# Reshaping a nanobody against a Klebsiella surface composition regulator

The target was the surface composition regulator from Klebsiella, or possibly one domain of it. Its site was a largely helical surface with adjoining loops.

Target sequence: MNHNDMYSMKNFDFLARSFARMHAQGQPVDLQAIVGNMDEEHREWFCQRYELYCRQVNSPAEAAH

Starting nanobody (VHH): QVQLVESGGGLVQPGGSLRLSCAASGFTISDYPTTWVRQAPGKGPEWIAVIFPDDSIYRTDSTKGRFTISRDNAKNTLYLQMTSLKPEDTALYYCAKDDDDITGKQYRGPGTQVTVSS

The two are predicted to dock like this:
């Protein structure tokens, strides 16, 4: 793991959050189209973050943003 | 105040090309991930591509590489270059900006219509 992984993880975290929002809006999310360009390490991490954000969106946040 | 205004849509024949623009104000476009999304009639939003502050680009496989995202930091503007357009590309195209906040708040523009028909 190199120092560029911090930027990659931030970028993939953004993607996971964005797609979880789409899922919560009832849109089909084609994970293969999303993760197909990621290496295996980033794909696994992305999928974990996507699942996390899907749970958060289904459990309404109390904080206004 | 964050604003995004898309332009460049229109009627184009199959096989044609268009370049969409998204003029940003109220923030520096190179500091945030910015995204193109489309919504076809009767369908939900479809993510197309994102460009990150570090210039990394990710795009959907569904357009088979026909669409290229880019930006011009001096003009604070995001672009989508579309080629080999097909009738199934007919949609409202809009750009979006997310905050860094993990809550995923998103700003979007009103969109620009692209219609691909003979």
């Amino acid at each position: 793991m190199n120092h560029n992984d911090m930027y990659s993880m931030k970028n993939f975290d953004f993607l996971a959050r964005s797609f979880a929002r789409m899922h919560a809006q009832g849109q089909p999310v084609d994970l293969q189209a999303i993760v197909g360009n990621m290496d295996e390490e980033h794909r696994e991490w992305f999928c974990q973050r996507y699942e996390l954000y899907c749970r958060q969106v289904n459990s309404p946040a109390e904080a206004a943003h | 105040q964050v604003q995004l205004v898309e332009s460049g849509g229109g009627l184009v024949q199959p096989g044609g090309s268009l370049r969409l623009s998204c003029a940003a104000s109220g923030f520096t476009i190179s500091d945030y991930p910015t995204t193109w999304v489309r919504q076809a009639p009767g369908k939900g939003p479809e993510w197309i591509a994102v460009i990150f502050p570090d210039d990394s680009i990710y795009r959907t496989d569904s357009t088979k590489g026909r669409f290229t995202i880019s930006r011009d930091n001096a003009k604070n503007t995001l672009y989508l270059q579309m080629t080999s357009l097909k009738p199934e590309d007919t949609a409202l195209y809009y750009c979006a900006k997310d905050d860094d906040d993990i809550t995923g708040k998103q700003y979007r523009g009103p969109g620009t219509q692209v219609t691909v028909s003979s």

Residues are numbered sequentially along each chain, not by an antibody scheme. All structures were predicted, and changes in binding came from a computational assessment of those interfaces, not from measurement.

The target's site placed hydrophobic Phe14, Leu15, Phe19 and Met22 among polar residues such as Asn11, Ser18 and Arg21. At the start, the binder's framework Trp47 lay against target Leu15, Phe19 and Met22, and the binding loops CDR1, CDR2 and CDR3 all contributed contacts. Each step below applied swaps to the parent sequence, meaning the best design up to that point.

## CDR2 and CDR3 along the target helix

The first step combined Phe52→Glu in CDR2 with Asp100→Glu in CDR3. Phe52 had rested against target Asn11, Phe14 and Leu15, while Asp100 formed a salt bridge with target Lys10. The swaps were predicted to make the nanobody bind worse, and the parent stayed. No reliable pose emerged. Putting a charge against hydrophobic side chains seemed a likelier cause than lengthening an acid, although the swaps were not tested apart.

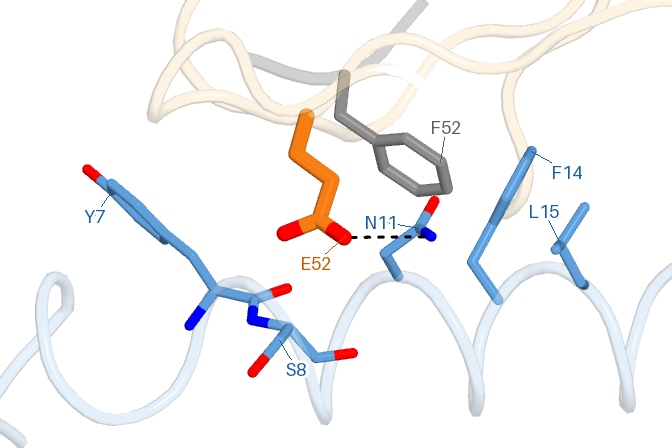
Phe52→Glu near target Asn11, Phe14 and Leu15, with the old side chain gray, the new one orange and target residues blue. These views use one predicted model apiece and draw its polar contacts as dashes; only those that persist from model to model count as bonds in the text.

Next came Thr103→Gly and Gly104→Asp in CDR3, where the old residues only grazed target Arg17 and Arg21, respectively. Predicted binding was about level with the parent, which was retained. The backbone of Gly103 hydrogen-bonded to Arg21, but Asp104 hardly reached that arginine. A nearby opposite charge was not enough to produce a salt bridge.

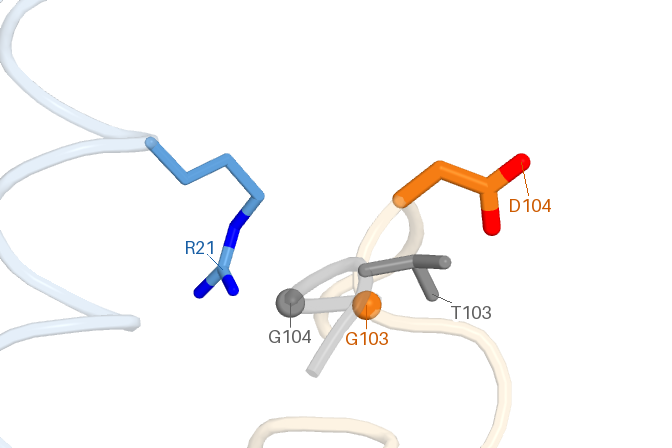
Thr103→Gly and Gly104→Asp beside target Arg21, with the old binder laid onto the new pose.

The third step made Asp98→Met and Gly104→Tyr, both in CDR3. Asp98 had touched target Phe14, hydrogen-bonded to Ser18 and formed a salt bridge with Arg21, which Gly104 merely brushed. The modelled hold became far tighter, and this design became the parent sequence.

Met98 kept the Phe14 contact without the polar bonds, and Tyr104 reached target Gln25. The pose shifted: binder Tyr58 met target Asn11, binder Thr60 and Asp61 made new contacts with target Asn37, and binder Trp47 left target Met22. Added side-chain surface and the new seating may both have helped, but neither swap could be credited alone.

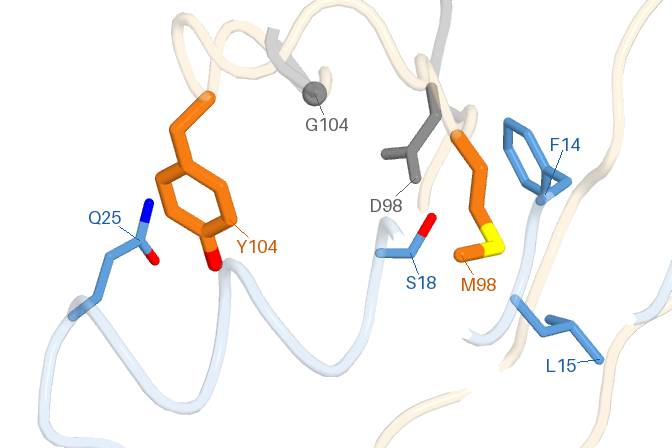
Asp98→Met and Gly104→Tyr with target Phe14, Ser18 and Gln25, the old binder laid onto the new pose.

Phe52→Tyr was then paired with Ile102→Trp in CDR3. Phe52 still covered target Asn11, Phe14 and Leu15, whereas Ile102 now only skimmed target Arg21. The pair was predicted to bind far worse and was dropped. The variant could not be placed with confidence, so either the added hydroxyl or the bulky indole might have been responsible.

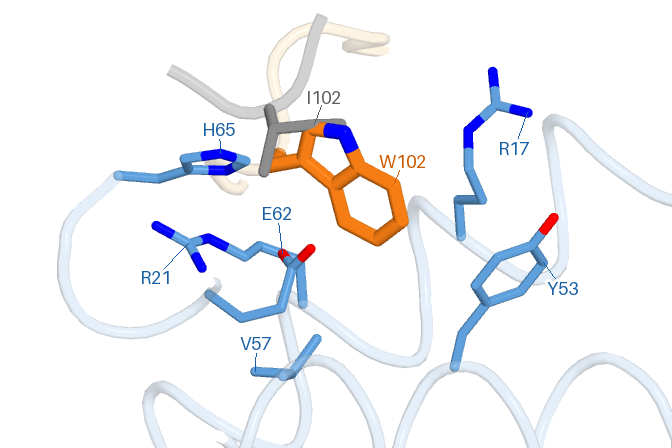
Ile102→Trp among target Arg17, Arg21, Tyr53 and Val57.

The fifth step joined Phe52→Tyr to Ser56→Gly in CDR2. Ser56 had lightly touched target Asn11, at the edge of the patch under Phe52. Computed binding fell far below that of the parent, which stayed, and again there was no dependable pose. Glycine could have loosened the loop, but the swap shared with the previous step suggested that this patch had little room for a hydroxyl on the ring.

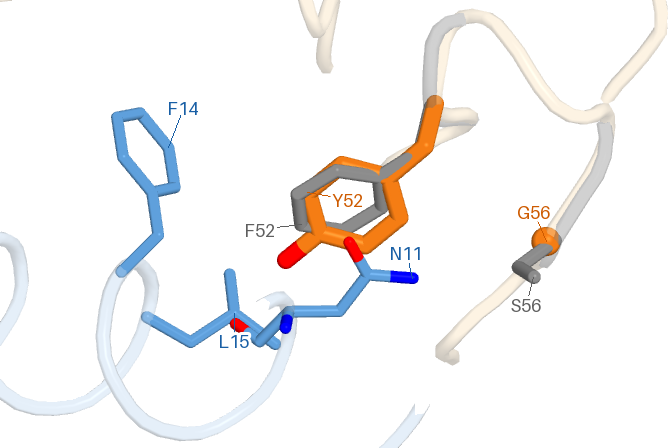
Phe52→Tyr and Ser56→Gly near target Asn11, Phe14 and Leu15, with the variant laid onto the earlier pose.

## The surface around target Leu15

The next swaps were Tyr58→Trp in CDR2 and Thr103→Pro in CDR3. Tyr58 had lain against target Asn11, Phe12 and Leu15, and Thr103 had no lasting contact. The predicted hold was tighter, and both swaps passed into the parent sequence.

Trp58 contacted target Leu15, Phe19 and Ile34 and hydrogen-bonded to the Ile34 backbone. Binder Trp47 traded target Ile34 for Ser18 and Met22, binder Ser56 bonded to target Asn11, and binder Val50 eased away from Leu15. An indole offers both a broad hydrophobic face and an NH donor, which plausibly suited this spot. Pro103 only grazed target Arg21, though it may have helped by stiffening its loop.

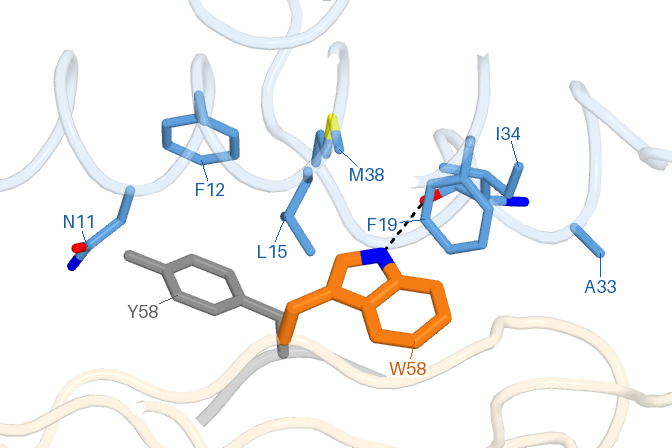
Tyr58→Trp among target Phe12, Leu15, Phe19 and Ile34.

Trp58→Phe and Tyr104→Gln followed, replacing that indole and a tyrosine that now leaned on target Arg21. These swaps were predicted to make binding far worse and were not kept. Phe58 touched target Phe12 and Leu15 but lost Phe19 and Ile34, while Gln104 found no stable partner. The pose shifted, returning binder Trp47 to target Ile34. An aromatic ring alone apparently could not reproduce the indole's fit, though losing Tyr104 may also have mattered.

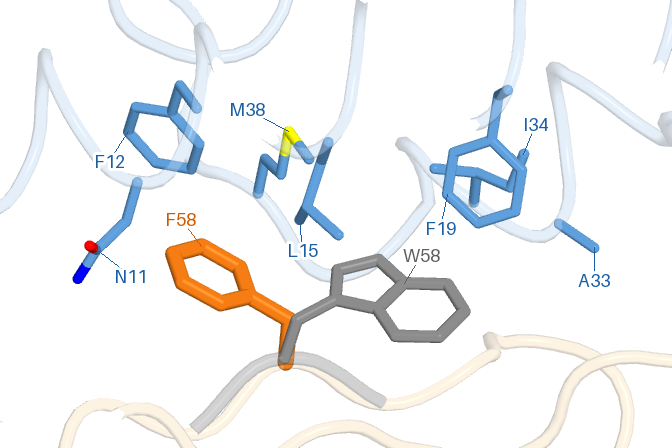
Trp58→Phe with target Phe12, Leu15, Phe19 and Ile34.

The eighth step made Phe52→Met and Tyr104→Gly, exchanging the ring on target Asn11, Phe14 and Leu15 and the ring on target Arg21. Predicted binding dropped steeply, leaving the parent in place. With no trustworthy pose, the cause remained uncertain. Methionine is hydrophobic but lacks a flat, rigid face, and glycine offers no side chain at all.

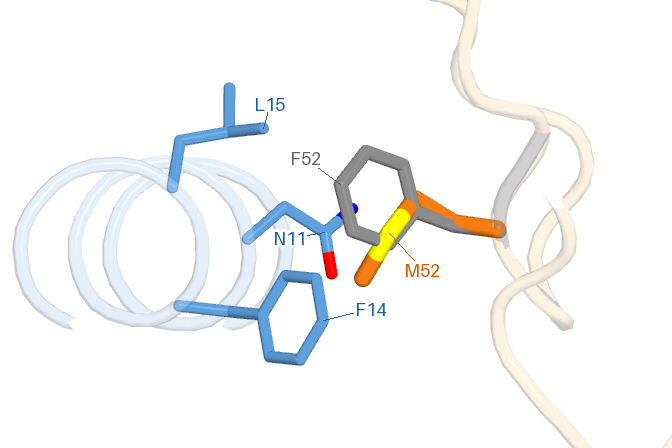
Phe52→Met beside target Asn11, Phe14 and Leu15, with the variant laid onto the earlier pose.

## CDR2 near target Ile34 and Asn37, and the CDR3 edge

Arg59→Gln in CDR2 came with Asp100→Tyr. Both old residues had hydrogen-bonded through their backbones, Arg59 to target Asn37 and Asp100 to target Arg17. The modelled hold was neither appreciably tighter nor looser, so the parent stood.

Both backbone bonds survived. Tyr100 also spread over target Lys10, Asn11 and Phe14 and hydrogen-bonded to Asn11, and further contacts appeared elsewhere. The richer interface did not explain the flat result, a reminder that added contacts need not bring a net gain.

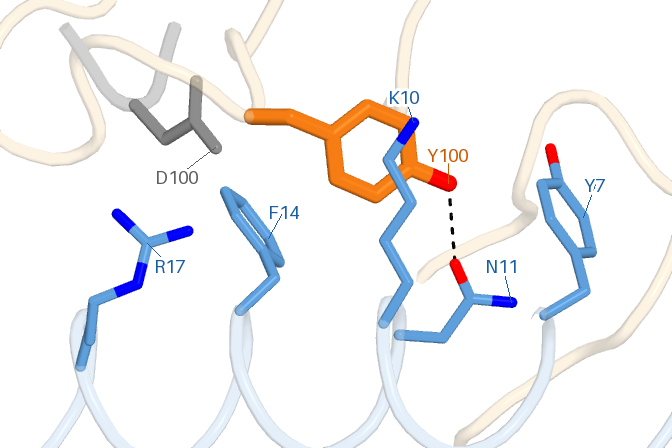
Asp100→Tyr near target Lys10, Asn11, Phe14 and Arg17.

The tenth step tried Trp58→Tyr and Pro103→Gln. Trp58 had spanned target Leu15, Phe19 and Ile34, with Pro103 just reaching target Arg21. The variant was predicted to bind worse and was set aside. Tyr58 settled on target Asn11, Phe12 and Leu15 without the bond to Ile34, and Gln103 made no persistent contact. As the pose shifted, binder Trp47 lost target Ser18 and Met22, suggesting that position 58 influenced how the framework sat.

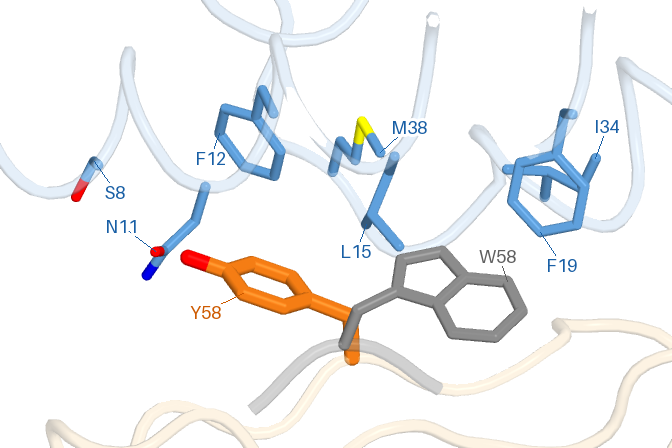
Trp58→Tyr among target Asn11, Phe12, Leu15, Phe19 and Ile34.

Arg59→Leu and Pro103→Glu then altered the residue bonded to target Asn37 and the proline bordering target Arg21. Computed binding went down, and the parent was kept. Leu59 preserved the backbone bond, but Glu103 engaged nothing steadily. Binder Lys64 gained packing against Asn37 while binder Asp61 lost it. These small changes gave no clear explanation, although losing proline's rigidity was one possibility.

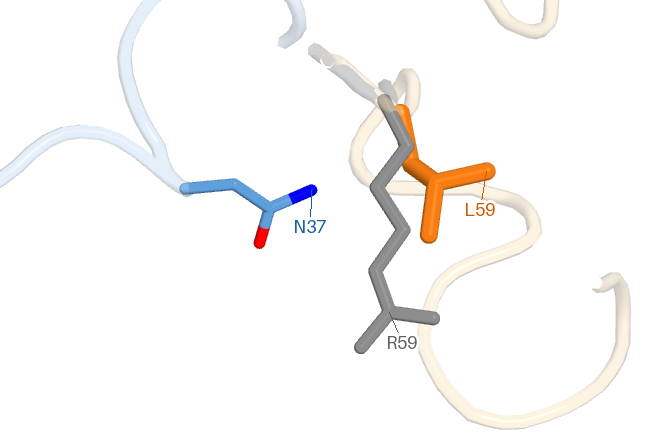
Arg59→Leu beside target Asn37.

The twelfth step made the conservative CDR2 swaps Val50→Ile and Arg59→Lys. Val50 had been in marginal contact with target Leu15, and Arg59 held its backbone bond to target Asn37. The predicted hold was looser, so neither swap was carried forward. Both new residues repeated the old contacts, but binder Trp47 lost target Ser18. The larger isoleucine may have nudged that tryptophan, though the evidence was thin.

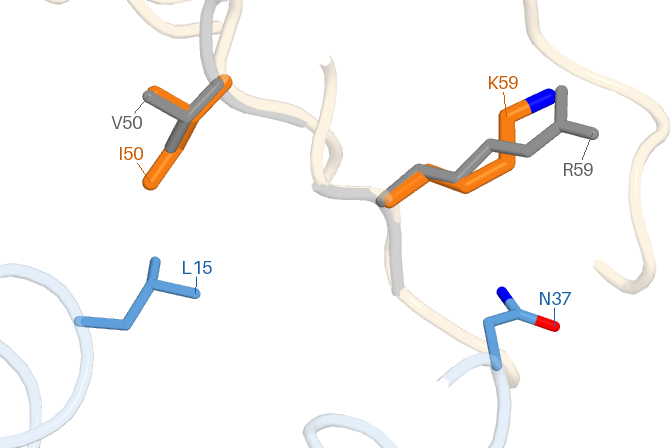
Arg59→Lys and Val50→Ile with target Leu15 and Asn37.

## Around target Phe14, Leu15 and Arg21

Trp58→Val was next combined with Met98→Leu. The tryptophan had contacted target Leu15, Phe19 and Ile34, and the methionine target Phe14. The swaps were predicted to make the nanobody bind far worse, and the parent remained. Leu98 still met Phe14, whereas Val58 reached only target Phe12 and Leu15. The pose moved, and binder Trp47 again left target Ser18 and Met22, pointing to the missing indole as the likelier cause.

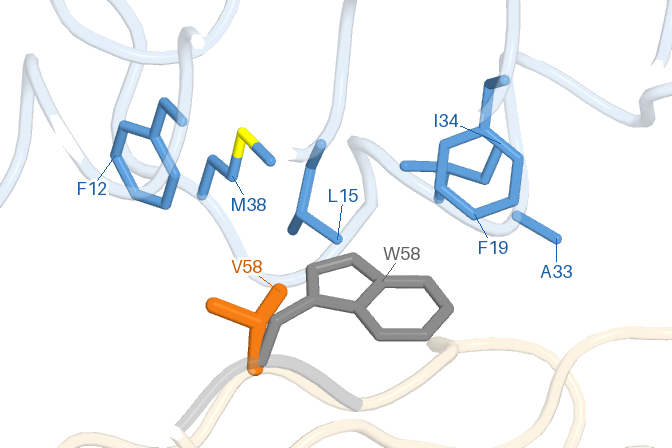
Trp58→Val among target Phe12, Leu15, Phe19 and Ile34.

The fourteenth step brought Thr34→Leu in CDR1 and Met98→Glu. Binder Thr34 had no consistent target contact, and Met98 rested on target Phe14. Predicted binding went up, making this the new parent sequence.

Leu34 also lacked a steady contact, and Glu98 stayed against Phe14. Elsewhere, binder Trp47 gained Phe14, and binder Asp100 formed a salt bridge with target Arg21. Glutamate may have preserved packing through its methylene groups while suiting the positive surroundings, or Leu34 may have adjusted the loops from within. Their effects could not be separated.

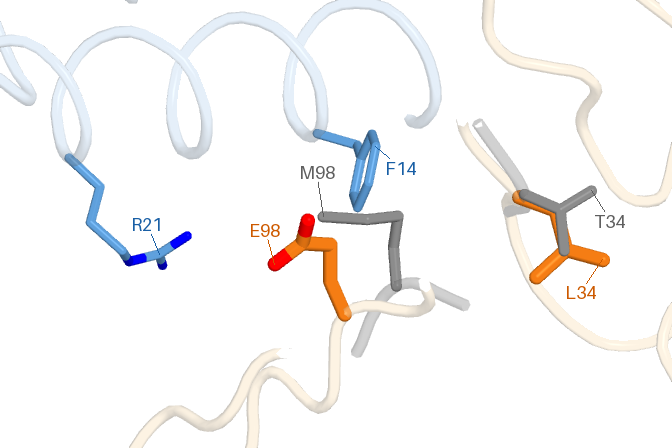
Met98→Glu and Thr34→Leu with target Phe14 and Arg21.

Trp58→Tyr was then paired with Tyr104→Trp. Trp58 had retained target Leu15, Phe19 and Ile34, and Tyr104 lay against target Arg21. The modelled hold became far looser, and the swaps were discarded.

Trp104 touched target Arg17, Arg21, Tyr53, Gln56 and Val57, and binder Glu98 gained polar bonds to target Ser18 and Arg21. In the shifted pose, however, Tyr58 met target Phe12, Leu15 and Ile34 without Phe19 or the backbone bond, and binder Trp47 lost target Phe14 and Ser18. The gains around CDR3 apparently did not make up for a disturbed hydrophobic center.

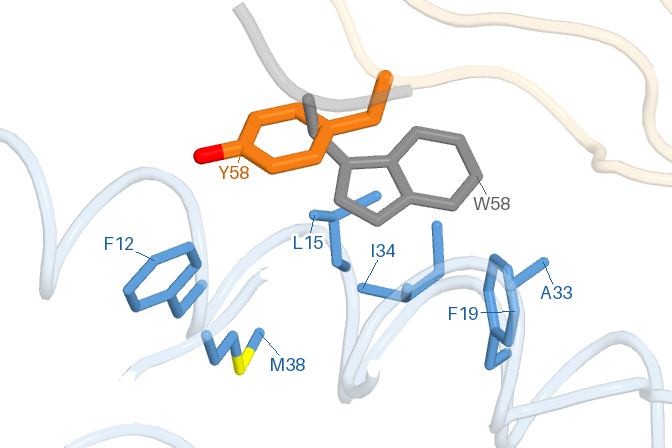
Trp58→Tyr beside target Phe12, Leu15, Phe19 and Ile34.

The sixteenth step made Phe52→Leu and Tyr104→Asp. Phe52 had covered target Asn11, Phe14 and Leu15, with Tyr104 on target Arg21. The pair was predicted to bind far worse, and the parent stayed. No convincing pose was found, as with every replacement of Phe52. That pattern suggested a need for the phenyl ring's shape, although a second swap was always present.

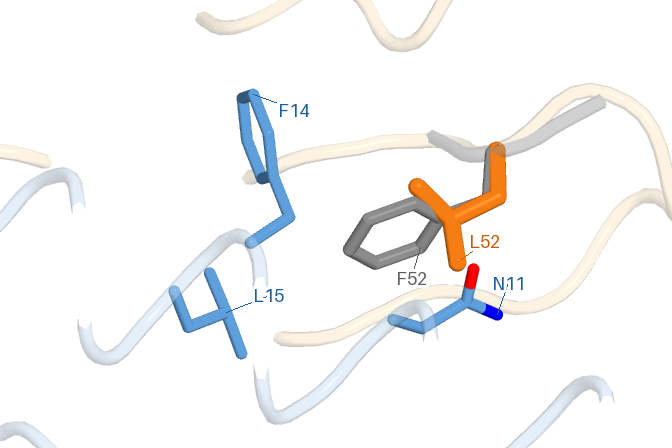
Phe52→Leu near target Asn11, Phe14 and Leu15, with the variant laid onto the earlier pose.

## The whole interface

The best design came from the fourteenth step and was predicted to bind far better than the start, with a confidently modelled interface. Its net changes were Thr34→Leu, Tyr58→Trp, Asp98→Glu, Thr103→Pro and Gly104→Tyr.

Final sequence: QVQLVESGGGLVQPGGSLRLSCAASGFTISDYPLTWVRQAPGKGPEWIAVIFPDDSIWRTDSTKGRFTISRDNAKNTLYLQMTSLKPEDTALYYCAKEDDDIPYKQYRGPGTQVTVSS

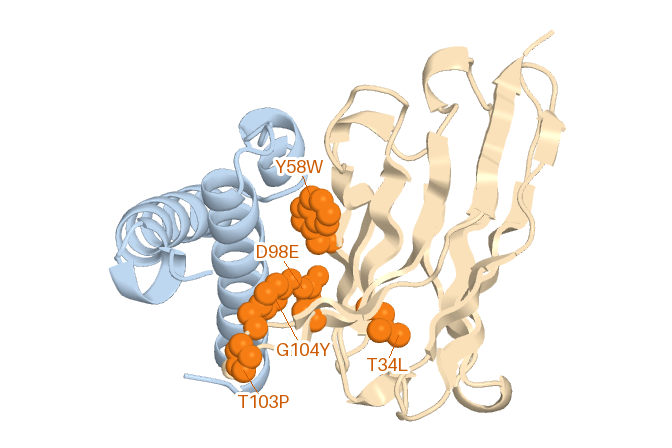
The final complex, with the target pale blue, the binder pale orange and side chains that differ from the start as orange spheres.

The predictions favored an aromatic center on the binder: Trp47 over target Phe14, Ser18, Phe19 and Met22, Phe52 over target Asn11, Phe14 and Leu15, and Trp58 bridging target Leu15, Phe19 and Ile34 while bonding to the Ile34 backbone. Polar contacts framed it, with binder Asp54 and Ser56 at target Asn11, and binder Arg59 and Asp61 around target Asn37.

In CDR3, the favored combination had Glu98 reaching target Phe14, an acidic Asp100 pairing with target Arg17 and Arg21, proline at 103 and Tyr104 against Arg21. These preferences, like that for Leu34 in CDR1, were less certain because the swaps came in pairs. The predictions argued most consistently against replacing Phe52 or shrinking Trp58, even with similar side chains, and against accepting extra contacts at the edge at the expense of that center.